# Tuning an antibody Fv against an HTH cro/C1-type domain-containing protein

Target, an HTH cro/C1-type domain-containing protein: MTTKKKLPPIHPGEILRGEFMEPLELSANALARELGVTPTRVNEIANCKRNITADTALRLGRYFGTSAAFWMNLQQQFDIETAEDQLGDALAHIHPRAA

Starting Fv, numbered sequentially along each chain: VH: QVQLVQSGAEVKKPGASVKVSCKGSGYTFTRKYIHWVRQAPGQRLEWIGEIDPEDGETKYNQKFKGRVTLTVDISASTAYMELSSLRSEDTAVYYCARAWGRGRYIVGLDIWGQGTLVTVSS VL: DVVMTQSPLSLPVTPGEPASISCRSSQSLESRFSWLGLNWYLQKPGQSPQLLIYGASIRYSGVPDRFSGSGSGTDFTLKISRVEAEDVGVYYCMQGFQGPLTFGQGTKVEIK

This is the structural model for those sequences.
């Protein structure tokens, strides 16, 4: 029986670039102007080099008509999955507390 | 104005084939996937398959077991769905729909054709 | 195939009151971002389906803000904060992440 290989965590920048910016033909410069942030911040997020903060999530939510939580949930899932990959077996040494 | 316009209603006998056309306008035809979905009377919507108009690559619902062929004519901005070996159960309204984009994760069918009624009766 | 199950299947409403429709997938979808593929559609009488919500919670352009979507994992909800007469029709959820794409049974919303 073969085990499935685990996919790497998906950075929210992939979603911003591939599912929002590209279909809407938005450049990083254009998006940065609309959000009131630097083009560097947008480029780094879209290239998966920078995390989405609550400030950025609020701006993205306002502009794209999502919630801020939409973006924060993407970031949260990335962070948890990245930490799980880094922790390996360390969590097995922590025993759930009995109720 | 973005729209998809489908060919007219068809009446077929069991065992025949039908080919439905779907002409896109108002957008760059090759930038968006085309999906096909049908709805039999009183039934839920059922996905048939999708095609990438840029290169003709397709994915099909296995339920149709090779009876469906999706094609495009880029120069006419038109997609086609051909369904062969028709059965009475294939009586349905057939829709084409445009996907949001070419992204891997979000599949939103944002523009739909008006539907084509295909009736299969003896 | 992932089976999408909607509840209720019929929803008579009084205009101005809220409405809520649930959608449950038969299995946890395979991807960490599977909820991105969760869509809601409205099919008004005699019309083609129209996209309301994508990414589980994002309203499509032009959709009134009285519509909202939420959920994750296997359980998803569409809410209408104040139903209007023009909101009648059949509502479908769809999962678009894992092939084949599959729709729920539909929820018929009608004025009582």
């Amino acid at each position: 029986m073969t085990t499935k290989k685990k996919l790497p965590p998906i950075h929210p920048g992939e979603i911003l670039r591939g599912e929002f910016m590209e279909p809407l033909e938005l450049s990083a410069n254009a998006l940065a102007r609309e959000l009131g942030v630097t083009p560097t911040r947008v480029n780094e997020i879209a290239n998966c080099k920078r995390n989405i903060t609550a400030d950025t999530a609020l701006r993205l939510g306002r502009y794209f008509g999502t919630s801020a939580a939409f973006w924060m949930n993407l970031q949260q899932q990335f962070d948890i999955e990245t930490a799980e990959d880094q922790l390996g077996d360390a969590l097995a040494h922590i025993h759930p507390r009995a109720a | 104005q973005v729209q998809l316009v489908q060919s007219g209603a068809e009446v077929k006998k069991p065992g025949a084939s039908v080919k439905v056309s779907c002409k896109g306008s108002g957008y760059t035809f090759t930038r968006k996937y085309i999906h096909w979905v049908r709805q039999a009377p009183g039934q839920r919507l059922e996905w048939i398959g999708e095609i990438d108009p840029e290169d003709g690559e397709t994915k099909y619902n296995q339920k149709f077991k090779g009876r469906v062929t999706l094609t495009v004519d880029i120069s006419a901005s038109t997609a086609y769905m051909e369904l062969s070996s028709l059965r009475s159960e294939d009586t349905a309204v057939y829709y084409c729909a445009r996907a949001w984009g070419r992204g891997r994760y979000i599949v939103g069918l944002d523009i739909w054709g008006q539907g084509t009624l295909v009736t299969v009766s003896s | 195939d992932v089976v999408m199950t909607q509840s209720p299947l019929s929803l008579p409403v009084t205009p101005g009151e809220p409405a809520s429709i649930s959608c449950r997938s038969s299995q946890s979808l395979e991807s960490r971002f599977s909820w991105l593929g969760l869509n809601w559609y409205l099919q008004k009488p005699g019309q083609s389906p129209q996209l309301l919500i994508y990414g589980a919670s994002i309203r499509y352009s032009g959709v009134p803000d009285r519509f909202s979507g939420s959920g994750s994992g296997t359980d998803f909800t569409l809410k209408i904060s104040r139903v209007e007469a023009e909101d009648v029709g059949v509502y479908y959820c769809m999962q678009g992440f894992q092939g084949p794409l599959t729709f729920g049974q539909g929820t018929k919303v009608e004025i009582k």

Every structure and outcome here is a computed prediction, not a measurement.

## Variant 1

Q: Light E30 grazes target K4, light F33 rests on target I10 and L74, and light S57 brushes target F70. How does light E30D/F33L/S57E fare?

A: It is far superior by the score and becomes the baseline. Light L33 adds target I15, light E57 hydrogen-bonds to target S67 and lies against F70, and light D30 grazes target Q77. Better hydrophobic fit and the glutamate's longer reach may both help, but no swap is isolated.

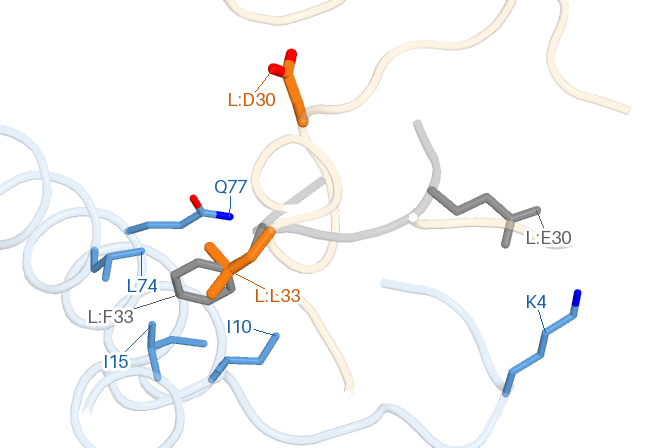
Light F33L/E30D near target K4, I10, I15, L74 and Q77, with old side chains gray, new ones orange and target residues blue. Dashes in these pictures mark polar contacts in a single prediction; the description keeps to bonds found in a majority of the models.

## Variant 2

Q: Neither heavy G108 nor light G99 steadily touches the target. What follows from heavy G108A with light G99L?

A: The pair is superior by the score and is carried forward. Neither new residue makes a lasting target contact, so contacts do not explain the gain.

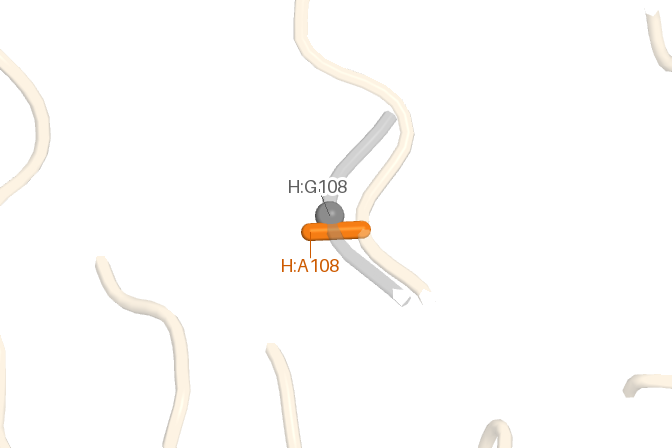
Heavy G108A, with no target residue close enough to draw.

## Variant 3

Q: Heavy K32 hydrogen-bonds to the backbone of target P23, which heavy G101 grazes. Heavy W100 bonds to target E19's backbone and covers P23 and L24. What does heavy K32V/W100L/G101K do?

A: By the score it is far inferior, and the baseline stays. Heavy K101 forms a salt bridge with target E19, but heavy V32 and L100 disengage and the pose shifts. Their nonpolar side chains cannot donate hydrogen bonds, which probably contributes.

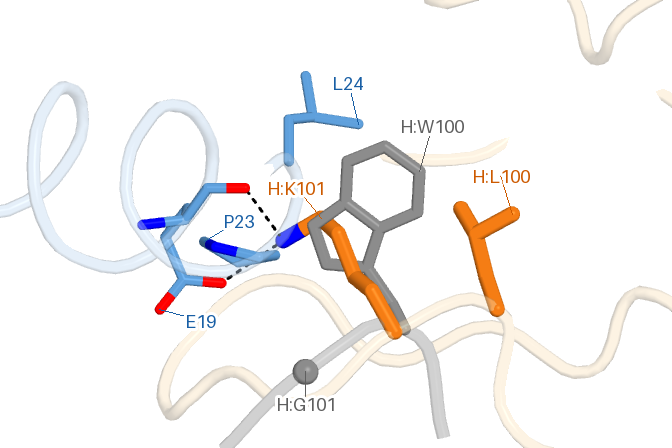
Heavy G101K/W100L near target E19, P23 and L24.

## Variant 4

Q: Heavy A99 and R102 lack steady target contacts, while heavy W100 meets target E19, P23 and L24. How does heavy A99R/W100R/R102K compare?

A: Superior by the score, it becomes the baseline. Heavy R100 keeps the bond to target E19's backbone without the ring's packing, and the other two remain unengaged. Added positive charge may suit this acidic helix, though no new contact accounts for the gain.

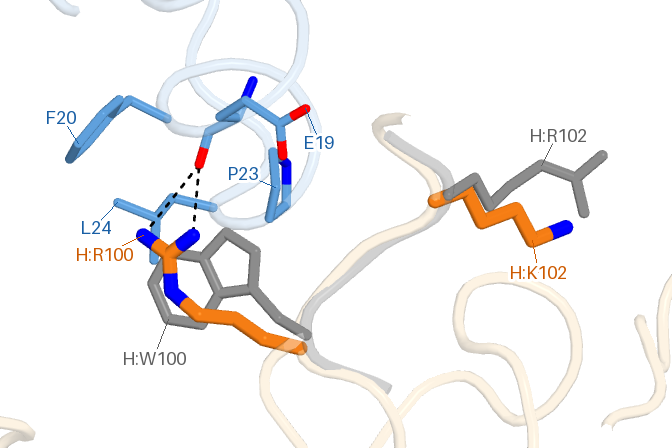
Heavy W100R/R102K near target E19, F20, P23 and L24.

## Variant 5

Q: Heavy G101 grazes target P23, light R32 meets target L7, I10 and the P8 backbone, and light L33 covers target I10, I15 and L74. What about heavy G101I with light R32F/L33H?

A: The result is far inferior by the score. In a shifted pose, light F32 moves to target Q77, light H33 bonds to target E81, and heavy I101 skims target E19. Leaving the hydrophobic patch around target I10 is a likely cost.

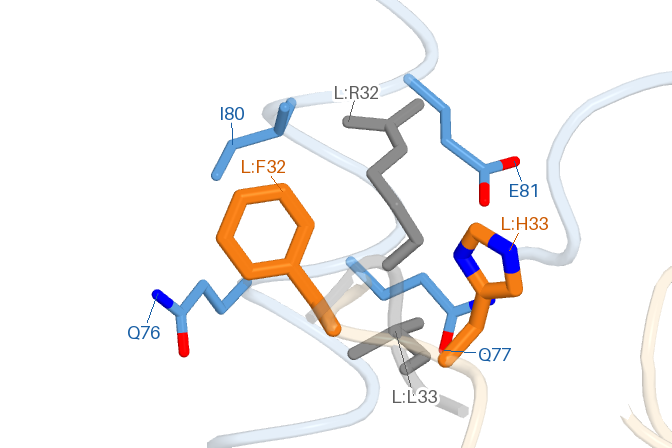
Light R32F/L33H near target Q77 and E81, with the old binder overlaid on the new pose.

## Variant 6

Q: Heavy G103 skims target G18 and E19, heavy I106 contacts target E19 and F20, and light L36 touches target I15 and F70. How does heavy G103E/I106L with light L36I perform?

A: It is far inferior by the score. The pose moves, heavy E103 approaches target E14, heavy L106 loses target F20 and its backbone bond to E19, and light I36 turns to target L74. Charge repulsion and altered branching could both matter.

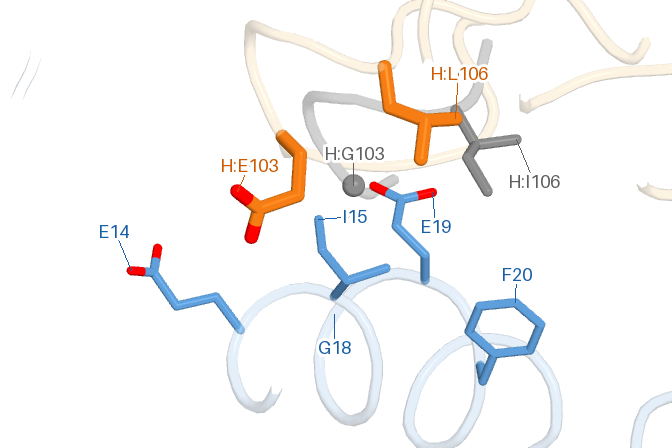
Heavy I106L/G103E near target E14, I15, E19 and F20.

## Variant 7

Q: Heavy R31 bonds to target E22's backbone and salt-bridges E25. Heavy Y105 lies against target I10, I15 and E19, and light Y54 brushes target F20. What comes of heavy R31K/Y105F with light Y54D?

A: This variant is inferior by the score. Heavy F105 preserves the tyrosine's contacts, but heavy K31 only grazes target E25 and light D54 disengages. Lysine may be unable to bridge sites as arginine's broader head does.

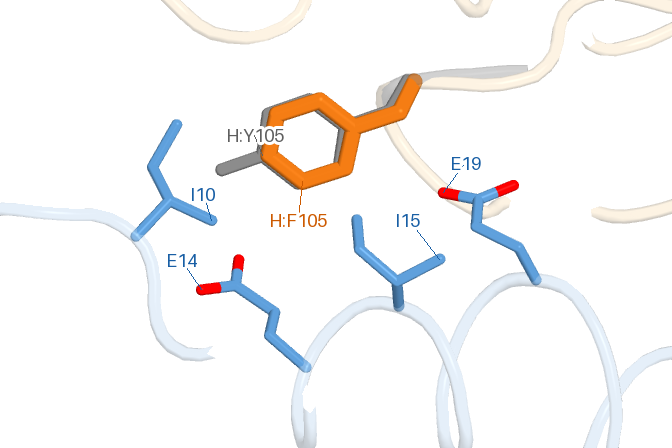
Heavy Y105F near target I10, E14, I15 and E19.

## Variant 8

Q: Heavy T28 has no steady target partner, heavy K32 bonds to target P23's backbone, and heavy G103 skims target G18 and E19. Where does heavy T28R/K32W/G103K land?

A: By the score, it is inferior. Heavy R28 and W32 are unengaged, and heavy K103 makes only glancing contacts. The pose shifts and heavy R31 releases target E22 and E25, plausibly explaining the decline.

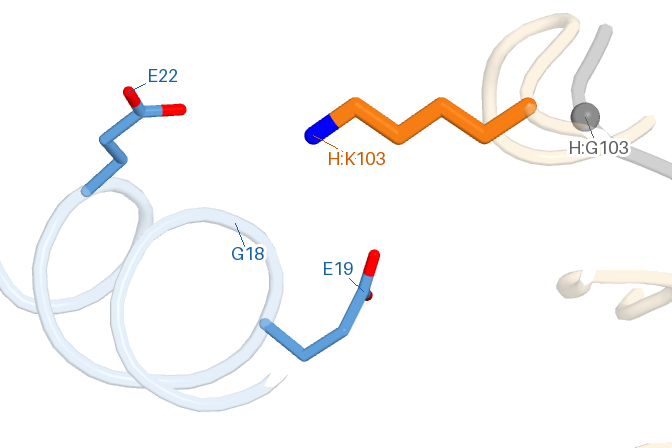
Heavy G103K near target G18, E19 and E22, with the old binder overlaid on the new pose.

## Variant 9

Q: Heavy R104 bonds through its backbone to target E19, and light L33 covers target I10, I15 and L74. What happens with heavy R104S and light L33I?

A: The pair is inferior by the score. Heavy S104 retains the backbone bond, while light I33 loses target I15. Isoleucine's earlier branch may fit less well, or the acidic helix may favor the lost positive charge.

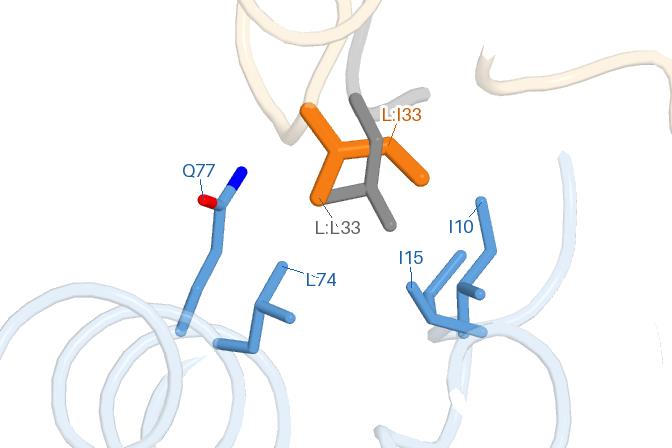
Light L33I near target I10, I15, L74 and Q77.

## Variant 10

Q: Heavy G103 lightly touches target G18 and E19, as light D30 does target Q77. How does heavy G103E with light D30R fare?

A: It proves far inferior by the score. Light R30 bonds to target Q76, but heavy E103 sits beside the similarly charged target E19. Repulsion may drive the accompanying shift, which detaches heavy R31.

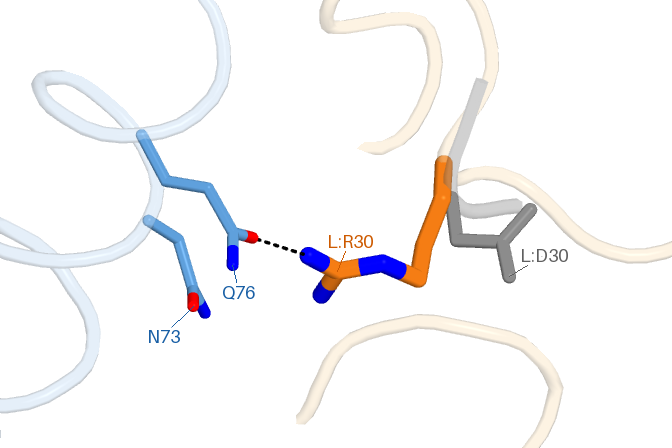
Light D30R near target N73 and Q76, with the old binder overlaid on the new pose.

## Variant 11

Q: Heavy G101 grazes target P23, heavy R104 bonds to target E19, and light R32 meets target L7, P8 and I10. What does heavy G101W/R104K with light R32L bring?

A: A design far inferior by the score. It adopts a different pose, with heavy W101 on target I15 and E19, heavy K104 missing the backbone bond, and light L32 on target Q76. The original arrangement may lack room for tryptophan.

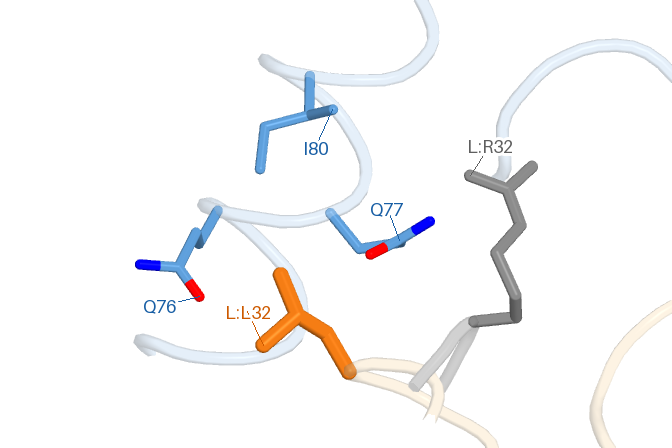
Light R32L near target Q76, Q77 and I80, with the old binder overlaid on the new pose.

## Variant 12

Q: Heavy R31 holds target E22 and E25. Heavy R104 and I106 make backbone bonds to target E19, the latter also touching F20. How does heavy R31K/R104H/I106W compare?

A: By the score, it is far inferior. Heavy K31 disengages, heavy W106 settles on target I10, I15 and E19, and heavy 104–106 lose their backbone bonds. The bulky ring may distort the loop.

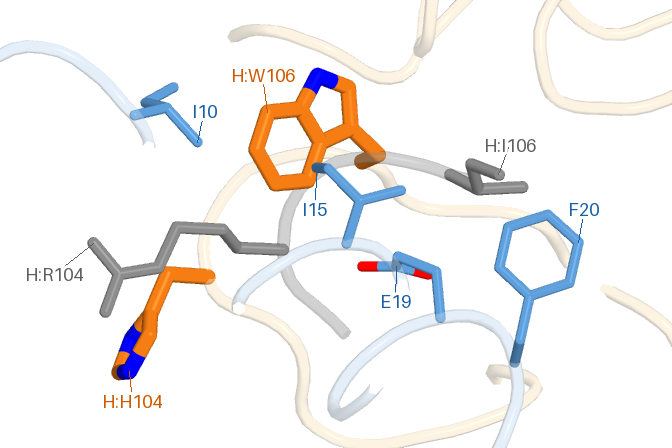
Heavy I106W/R104H near target I10, I15, E19 and F20.

## Variant 13

Q: Heavy T28 is unengaged, heavy R31 holds target E22 and E25, and light L33 covers target I10, I15 and L74. What about heavy T28D/R31Q with light L33D?

A: These swaps are far inferior by the score. Neither new heavy residue engages, and light D33 retains only target I10. Losing a salt bridge and placing charge on a hydrophobic patch probably both hurt.

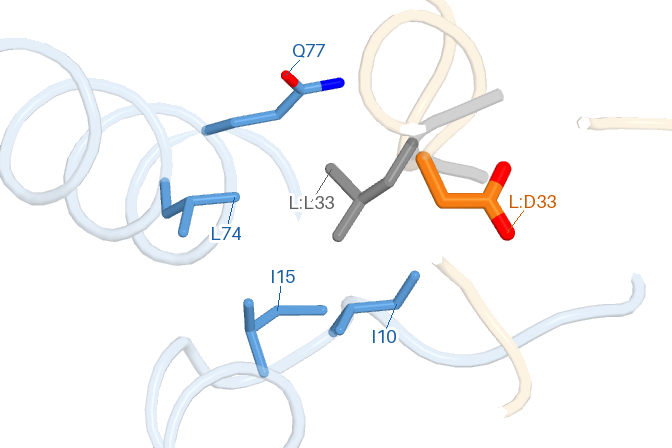
Light L33D near target I10, I15, L74 and Q77.

## Variant 14

Q: Heavy R100 bonds to target E19's backbone, and heavy G103 skims target G18 and E19. What results from heavy R100K/G103Y?

A: It is inferior by the score. Heavy K100 salt-bridges target E19, and heavy Y103 spreads over target E14, I15, G18 and E19. However, the pose shifts and heavy R31 lets go, perhaps outweighing those gains.

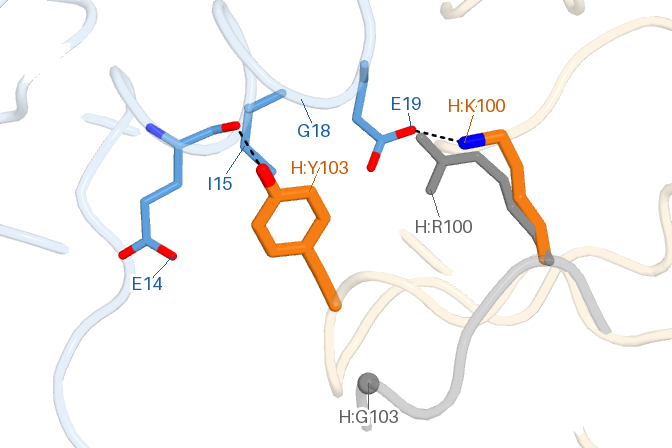
Heavy G103Y/R100K near target E14, I15, G18 and E19, with the old binder overlaid on the new pose.

## Variant 15

Q: Heavy Y105 lies against target I10, I15 and E19, and light W35 brushes target L74 and Q77. How does heavy Y105R with light W35F perform?

A: The combination is far inferior by the score. In a different pose, light F35 meets target F70, N73 and L74, while heavy R105 keeps target I10 but leaves E19 for a salt bridge with E81. The lost ring probably helps seat the heavy loop.

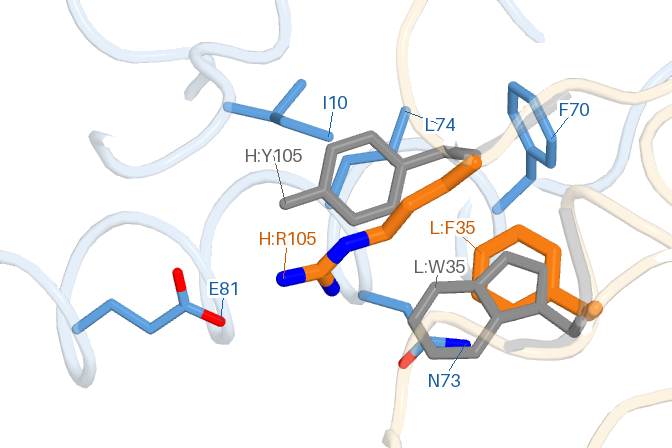
Heavy Y105R and light W35F near target I10, F70, L74 and E81, with the old binder overlaid on the new pose.

## What the target wants

Variant 4 is the overall best, far superior to the start by the score, with a confidently predicted interface. It carries heavy A99R/W100R/R102K/G108A and light E30D/F33L/S57E/G99L.

Final sequence: VH: QVQLVQSGAEVKKPGASVKVSCKGSGYTFTRKYIHWVRQAPGQRLEWIGEIDPEDGETKYNQKFKGRVTLTVDISASTAYMELSSLRSEDTAVYYCARRRGKGRYIVALDIWGQGTLVTVSS VL: DVVMTQSPLSLPVTPGEPASISCRSSQSLDSRLSWLGLNWYLQKPGQSPQLLIYGAEIRYSGVPDRFSGSGSGTDFTLKISRVEAEDVGVYYCMQGFQLPLTFGQGTKVEIK

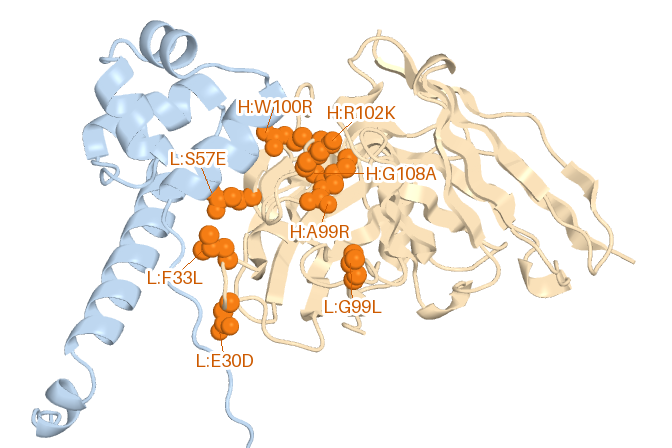
The final complex, with the target pale blue, the binder pale orange and changed side chains as orange spheres.

Along the target's acidic stretch, the predictions favor basic hydrogen-bond donors: heavy R31, K32 and R100. They also favor backbone bonds from heavy 104–106 to target E19, with an aromatic ring at heavy 105 and isoleucine at heavy 106.

On the hydrophobic surface of target I10, I15, F20, F70 and L74, they favor aliphatic light L33, L36 and I58, flanked by light R32 and E57 bonding to target P8 and S67.

They disfavor replacing heavy G101 or G103, which always accompanies a changed pose, as well as acids beside target E14 or E19 and polar residues at light 33. Because every variant combines swaps, these preferences remain inferences.